Q: The target is the toxin CcdB from Sphingomonadaceae: MAKFDVHRLADGTLVVDCQSDLVDVFDSRFVVPLVRPGSINVPIRRLMPAFDVAGEQRVMATPFASAMAKWALGPAIGSLAAHDLEISMALDVLISGI

The starting minibinder is: HPELREALERALARTEGNAASLVAIQEEMVKDEREAEIFRRLGEAVEAGAPYAEMMRISGESPLQNQFGLSVTERLIERIEYLRQQLEELDRQ

In silico complex, binder last:
Amino acid sequence: MAKFDVHRLADGTLVVDCQSDLVDVFDSRFVVPLVRPGSINVPIRRLMPAFDVAGEQRVMATPFASAMAKWALGPAIGSLAAHDLEISMALDVLISGI
Amino acid sequence: HPELREALERALARTEGNAASLVAIQEEMVKDEREAEIFRRLGEAVEAGAPYAEMMRISGESPLQNQFGLSVTERLIERIEYLRQQLEELDRQ
Repeated sequence: MAKFDVHRLADGTLVVDCQSDLVDVFDSRFVVPLVRPGSINVPIRRLMPAFDVAGEQRVMATPFASAMAKWALGPAIGSLAAHDLEISMALDVLISGI
Repeated sequence: HPELREALERALARTEGNAASLVAIQEEMVKDEREAEIFRRLGEAVEAGAPYAEMMRISGESPLQNQFGLSVTERLIERIEYLRQQLEELDRQ
């Protein structure tokens, strides 16, 4: 369970874990949905970057970020750690004021 | 204390603005017209200063908003209510 791990939830939804590893003492993780490109509009590209996840393009739906129980995440299926700067910039847009 | 009141009022206004902006983006993101209408109504409620229970009820109508747990939008609504309560407490002093 590390920052930028990608999890597939029981219903098939993908999320990226954006919780800092330094605060891994809570019962929850801060997660952002990774959705299919055609399933949403992308009004602000910097806020909603796209990545390849297991051979499929996925869009980070940052405005729908949520806290989620750790036990609901299951094992990681991959990681977006290689994209840490782009993800951090998207989260900064959300945090700094949309 | 007037300085504390002013700081709380600024924090509340900033939080309300952030919530309204986030909800407006959520409205633009969703393709389903029924879901977009929920976000439009939520944005109007935030801008109107609606009660906490009303804002949370409207947010609860959205499956996307309720998919995982407490969304960032709902955290902002909770903070709005917290700041309102702090201002009310200050007025009682």

Where do they meet?

A: The binder's first helix lies against a largely hydrophobic target patch that includes Ile44, Leu47, Pro63, Phe64, Leu94 and Ile98. A later binder loop and the start of helix 4 form backbone hydrogen bonds with target Ala67 and Ala65. All structures and outcomes here are computed predictions, with no laboratory measurement behind them. Each candidate is compared with its parent, the best design so far.

Q: What do L22T and Q26L do in helix 1?

A: The candidate scores far below the parent. Binder Leu22 rests against target Pro63, Leu94 and Ile98, whereas the smaller, polar threonine only grazes the first two. Leucine at 26 keeps hydrophobic contact but cannot make glutamine's hydrogen bond to the target Pro63 backbone. Either loss could matter.

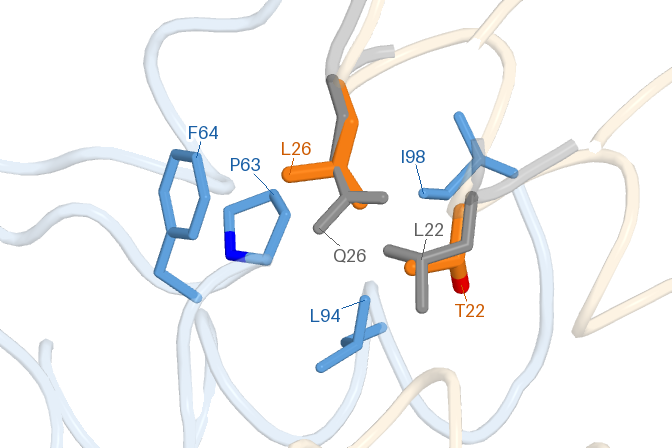
L22T and Q26L near target Pro63, Phe64, Leu94 and Ile98, with old side chains gray, new ones orange and target residues blue. These views use one predicted model apiece and draw its polar contacts as dashes; the discussion ignores those that don't recur across predictions.

Q: How about L22V with G69A?

A: This pair scores below the parent. Binder Ala69 gains a backbone hydrogen bond to target Ala67, but valine at 22 scarcely reaches the patch that leucine covers. It is probably too short, despite being hydrophobic.

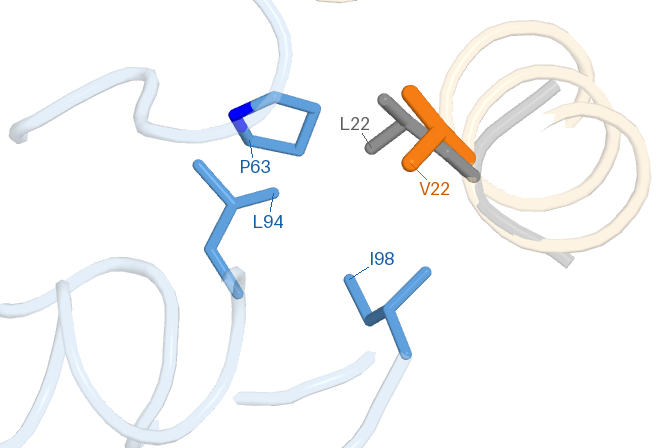
L22V beside target Pro63, Leu94 and Ile98.

Q: And L22F with F68W?

A: It scores far below the parent. Binder Phe68, in the loop, nestles among target Leu9, Thr13, Val15, Pro33, Ser66 and Met68. Tryptophan retains only Thr13, which suggests that its larger ring does not fit. Phenylalanine at 22 also loses target Pro63.

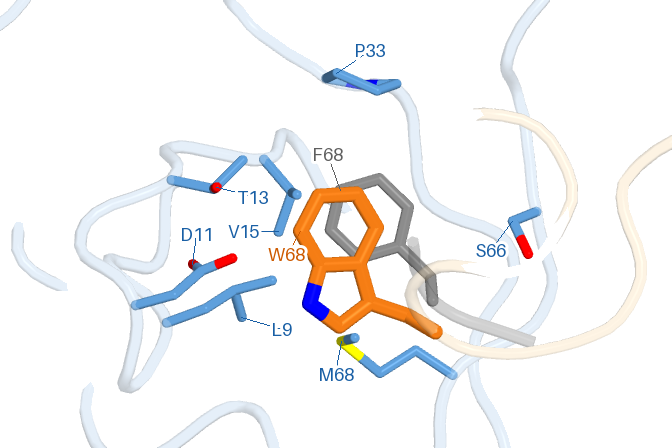
F68W with target Leu9, Thr13, Val15, Pro33, Ser66 and Met68.

Q: What happens with I25H and L70N?

A: The score falls below the parent's. Histidine at 25 keeps target Leu47 and Pro63 but gives up Ile44 and Ile98, so a polar ring seems a poor match for this oily surface. Binder Asn70 preserves the backbone bond to target Ala67.

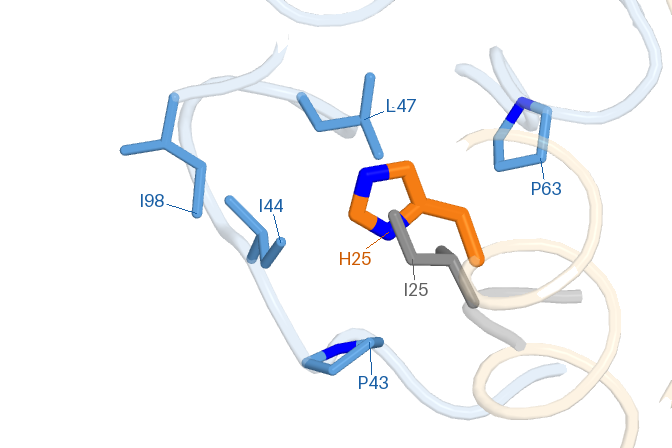
I25H among target Ile44, Leu47, Pro63 and Ile98.

Q: What about the loop swaps F68Y and L70M?

A: They score about level with the parent and are not kept. Tyrosine holds target Leu9, Val15 and Pro33, perhaps the essential part of that pocket, while shedding phenylalanine's other contacts. Binder Met70 makes the same backbone bond as leucine.

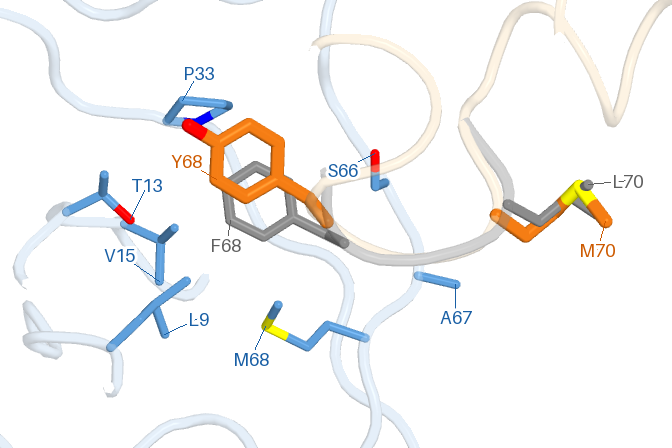
F68Y and L70M near target Leu9, Val15, Pro33 and Ala67.

Q: How do S21T and L22I fare?

A: The score is essentially unchanged, so the parent stays. Binder Thr21 touches target Ile98 as serine does, while binder Ile22 keeps only target Leu94. The contacts do not explain why that loss is tolerated.

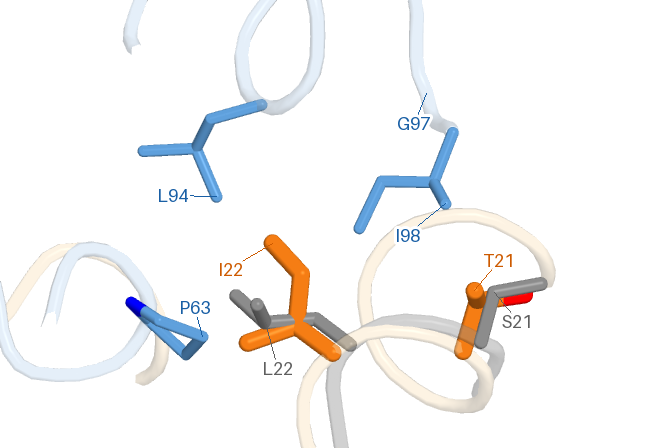
S21T and L22I beside target Pro63, Leu94 and Ile98.

Q: And K31Q with V72L?

A: This candidate roughly ties with the parent and is set aside. Just past helix 1, glutamine keeps lysine's hydrogen bond to the target Gly38 backbone and adds one to Asn41. In helix 4, binder Leu72 trades packing against target Phe30 and Ala65 for Leu94, with its backbone bond intact.

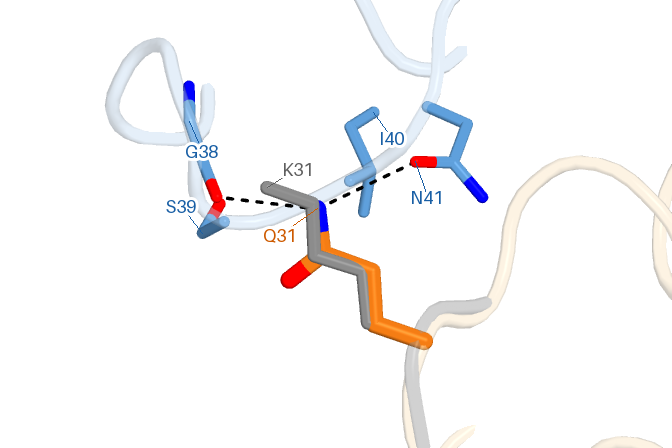
K31Q along target Gly38, Ser39, Ile40 and Asn41.

Q: What comes of N18H and L70E?

A: The candidate scores above the parent and replaces it. In helix 1, binder Asn18 hardly reaches the target, but histidine hydrogen-bonds to the backbone of target Leu94 and lies against Ile95 and Gly97. That added anchor is the likelier cause, though the swaps are not separated. Binder Glu70 keeps the backbone bond to target Ala67, and binder Gly69 gains one too.

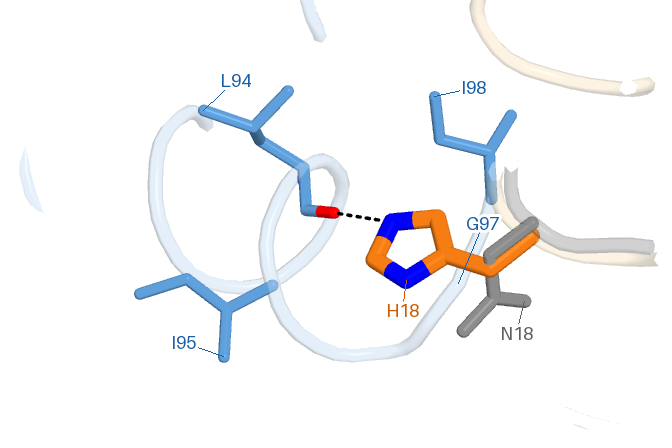
N18H beside target Leu94, Ile95, Gly97 and Ile98.

Q: On that parent, what do M29Y and K31L do?

A: They score far below it, and the binder can no longer be placed reliably. In the parent, binder Met29 fits among target Pro43, Met48, Ala61, Pro63 and Phe64, and binder Lys31 bonds to target Gly38. A rigid tyrosine may crowd the first site, and leucine's side chain cannot hydrogen-bond at the second.

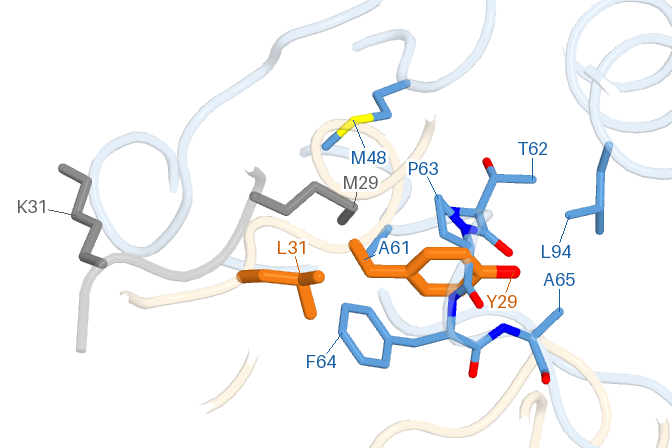
M29Y and K31L overlaid on the parent's pose, with target Met48, Ala61, Pro63 and Phe64.

Q: How about M29A with V72Y?

A: This one scores above the parent, and both swaps carry forward. Binder Ala29 gives up most of methionine's contacts but touches target Ile40 and Pro43 and keeps its backbone bond to Asn41. Binder Tyr72 retains valine's contacts with target Phe30 and Ala65 and extends to Leu94. Broader coverage at 72 or an easier fit at 29 could be responsible.

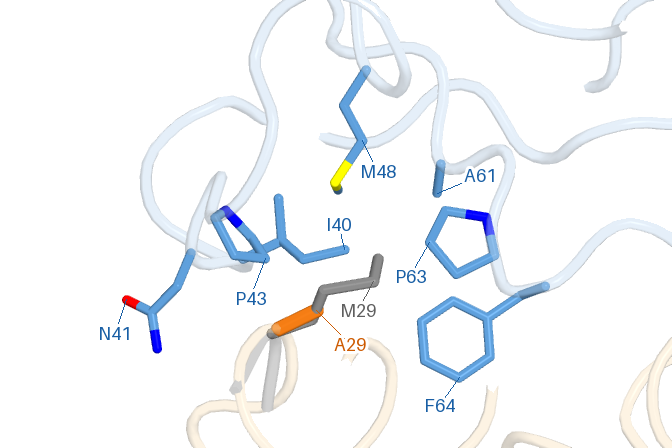
M29A among target Ile40, Asn41, Pro43, Met48 and Phe64.

Q: What about L22E and A29Y?

A: The result is far below the parent, with no dependable binding pose. Glutamate would put a charge against the hydrophobic target residues Pro63, Leu94 and Ile98. Tyrosine at 29 again accompanies an uncertain placement, hinting that it is too bulky for the end of helix 1.

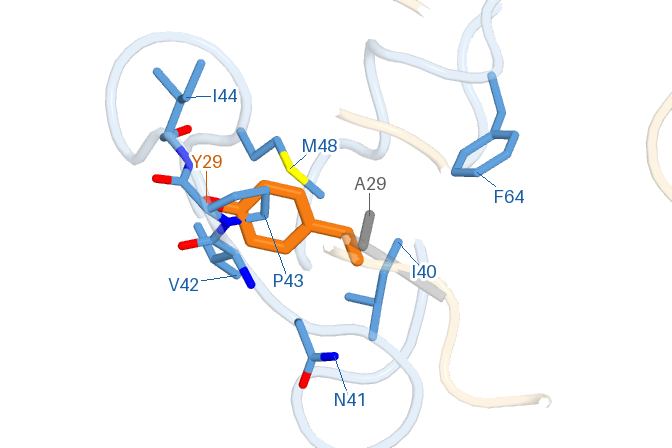
A29Y overlaid on the parent's pose, near target Ile40, Asn41, Pro43 and Met48.

Q: And K31H with Y72R?

A: These score far below the parent, and the prediction settles on no trustworthy arrangement. Histidine may not reach target Gly38 as lysine does, while arginine would bring a charge to the nonpolar surface of target Phe30, Ala65 and Leu94. Both explanations remain guesses.

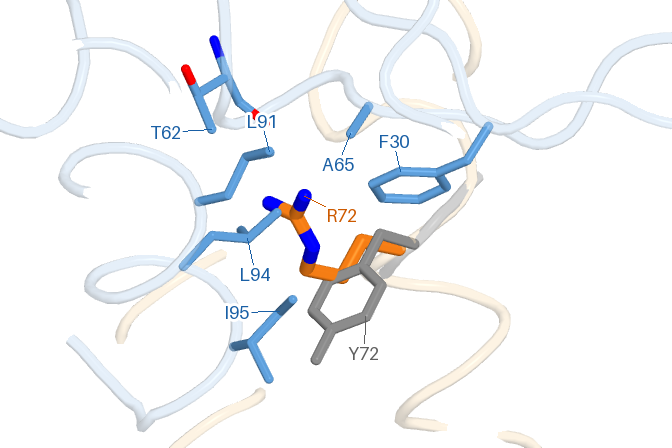
Y72R overlaid on the parent's pose, near target Phe30, Ala65 and Leu94.

Q: What do E28A and R75M give?

A: A score above the parent's, making this the new parent. Binder Arg75, in helix 4, only brushes target Ala67, whereas methionine settles against both Ala67 and Phe30, plausibly extending the hydrophobic interface. Alanine at 28 keeps glutamate's contacts with target Asn41 and Pro43, though removing that charge might also contribute.

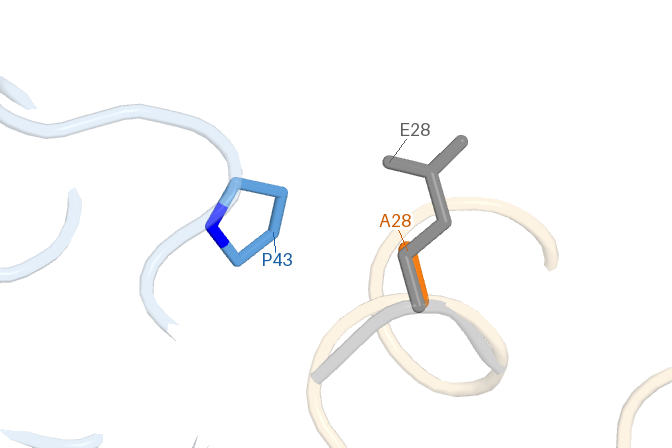
E28A beside target Pro43.

Q: How does S21W with L64F compare?

A: It scores about even with the parent, and neither swap is kept. Binder Ser21 makes little contact here, while tryptophan spreads over target Ile44, Val93, Leu94, Gly97 and Ile98. Either residue at binder position 64 touches the target's Phe64. Binder Ile25 loses target Leu47, which may offset the added surface.

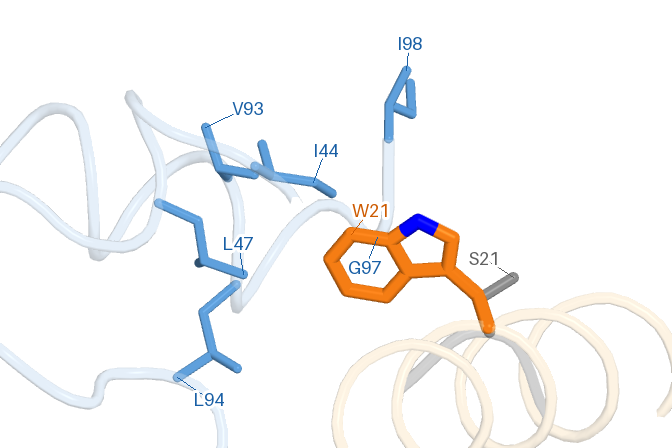
S21W with target Ile44, Val93, Leu94, Gly97 and Ile98.

Q: What about H18Y and I25F?

A: Together they score below the parent. Tyrosine at 18 touches only target Ile95, losing histidine's hydrogen bond to Leu94. Phenylalanine at 25 keeps isoleucine's partners and adds target Val93, but binder Ala29, Phe68 and Met75 each lose a contact. The missing bond or a shift caused by the larger rings could explain the drop.

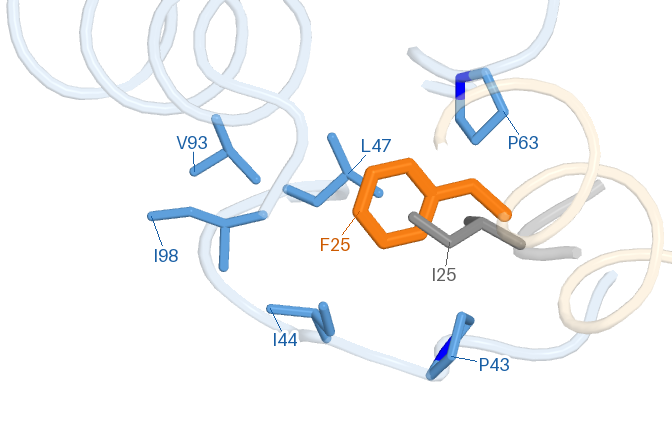
I25F among target Ile44, Leu47, Pro63, Val93 and Ile98.

Q: And Q26R with M75W?

A: That candidate comes in below the parent. Arginine reproduces glutamine's contacts with target Pro63 and Phe64, hydrogen bond included. Tryptophan at 75 finds no stable contact, so losing methionine's fit against target Phe30 and Ala67 is the more likely cost.

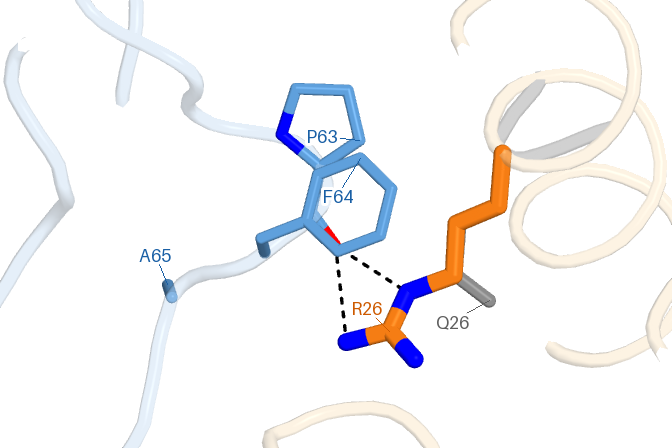
Q26R beside target Pro63, Phe64 and Ala65.

Q: What happens with I25W and A29H?

A: The score drops far below the parent's. Binder Trp25 exchanges target Ile44 for Met48, and binder His29 keeps its backbone bond but leaves target Ile40 and Pro43. Binder Ala28 also loses its bond to target Asn41. Two larger side chains a turn apart may push helix 1 out of place.

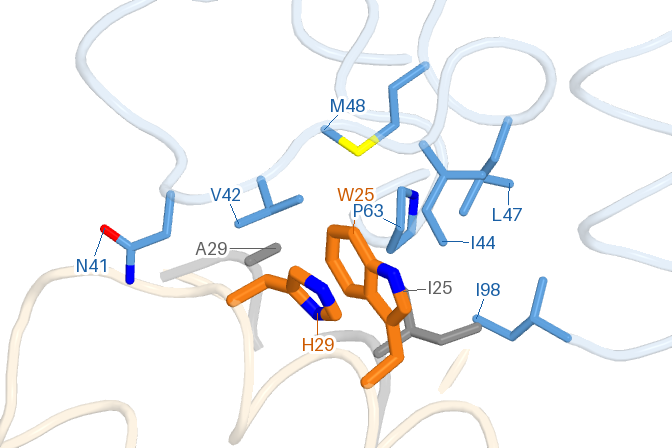
I25W and A29H near target Asn41, Ile44, Leu47, Met48 and Pro63.

Q: How about K31S and Y72V?

A: They score below the parent. Serine seems too short to replace lysine, losing the bond to target Gly38 and only skimming Ser39 and Asn41. Valine at 72 keeps tyrosine's partners, although binder Mets75 loses target Phe30, so either swap may contribute.

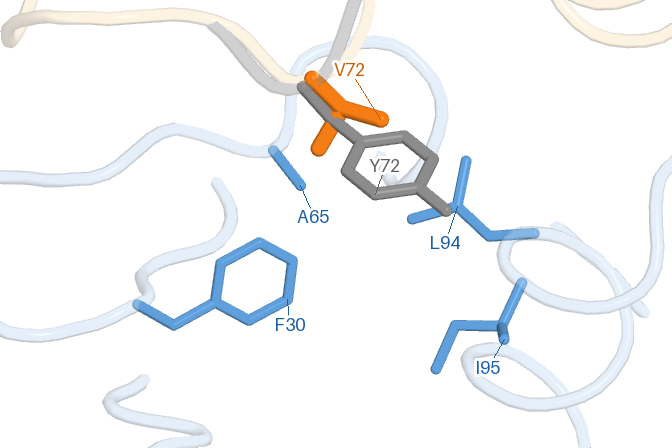
Y72V beside target Phe30, Ala65 and Leu94.

Q: And S21A with A29M?

A: The score is on a par with the parent's, and the parent stands. Binder Ala21 touches target Ile98, and methionine at 29 regains target Met48, Ala61, Pro63 and Phe64. Binder Leu22 and Ile25 lose target Leu94 and Pro63 respectively, so the gains and losses may cancel.

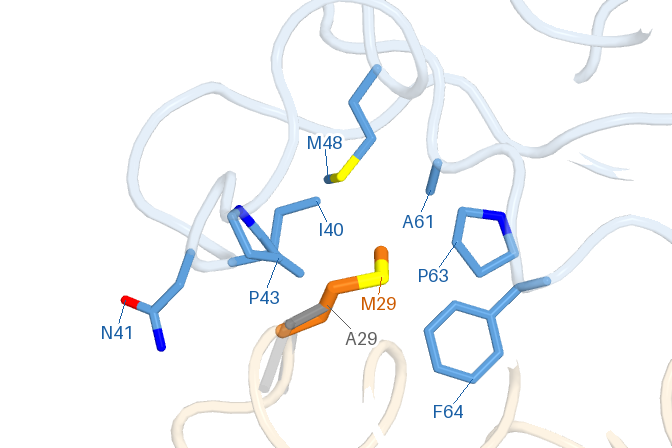
A29M among target Pro43, Met48, Ala61, Pro63 and Phe64.

Q: Which design is best overall?

A: The one carrying N18H, E28A, M29A, L70E, V72Y and R75M. It scores far above the start, and its interface is predicted with confidence. Its sequence is: HPELREALERALARTEGHAASLVAIQEAAVKDEREAEIFRRLGEAVEAGAPYAEMMRISGESPLQNQFGESYTEMLIERIEYLRQQLEELDRQ

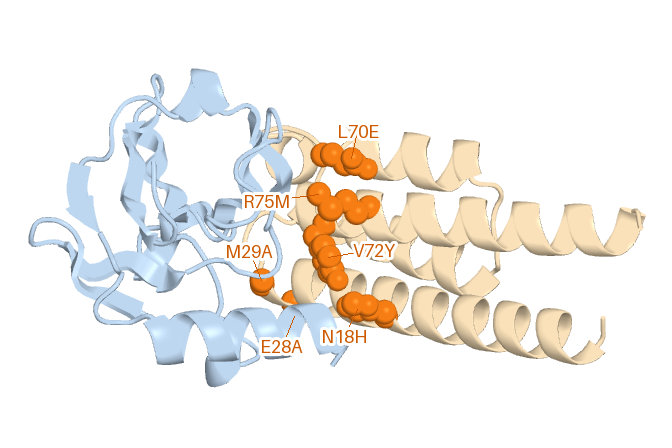
The final complex, with the target pale blue, the binder pale orange and side chains that differ from the start as orange spheres.

Q: What does this target want from a binder?

A: The predictions favor medium-sized hydrophobic side chains in the middle of the contact surface of helix 1, with binder Leu22 and Ile25 covering the patch around target Pro63. Around them, they favor side chains that can donate hydrogen bonds to the target backbone: binder His18 to Leu94, Gln26 to Pro63 and Lys31 to Gly38. Glutamine also appears acceptable at 31, and either alanine or flexible methionine at 29.

Further along the binder, they favor phenylalanine at 68 for the pocket formed by target Leu9, Val15 and Pro33, with tyrosine tolerated. Binder Tyr72 and Met75 cover the nonpolar surface around target Phe30. Binder position 70 bonds through its backbone and keeps that bond with every side chain tried.

The lower-scoring candidates suggest avoiding short or charged residues at binder position 22, rings at 25 and 29, tryptophan at 68 or 75, arginine at 72, and swaps that remove the hydrogen bonds at 18, 26 or 31. Because the swaps come in pairs, each preference is an inference about predicted binding.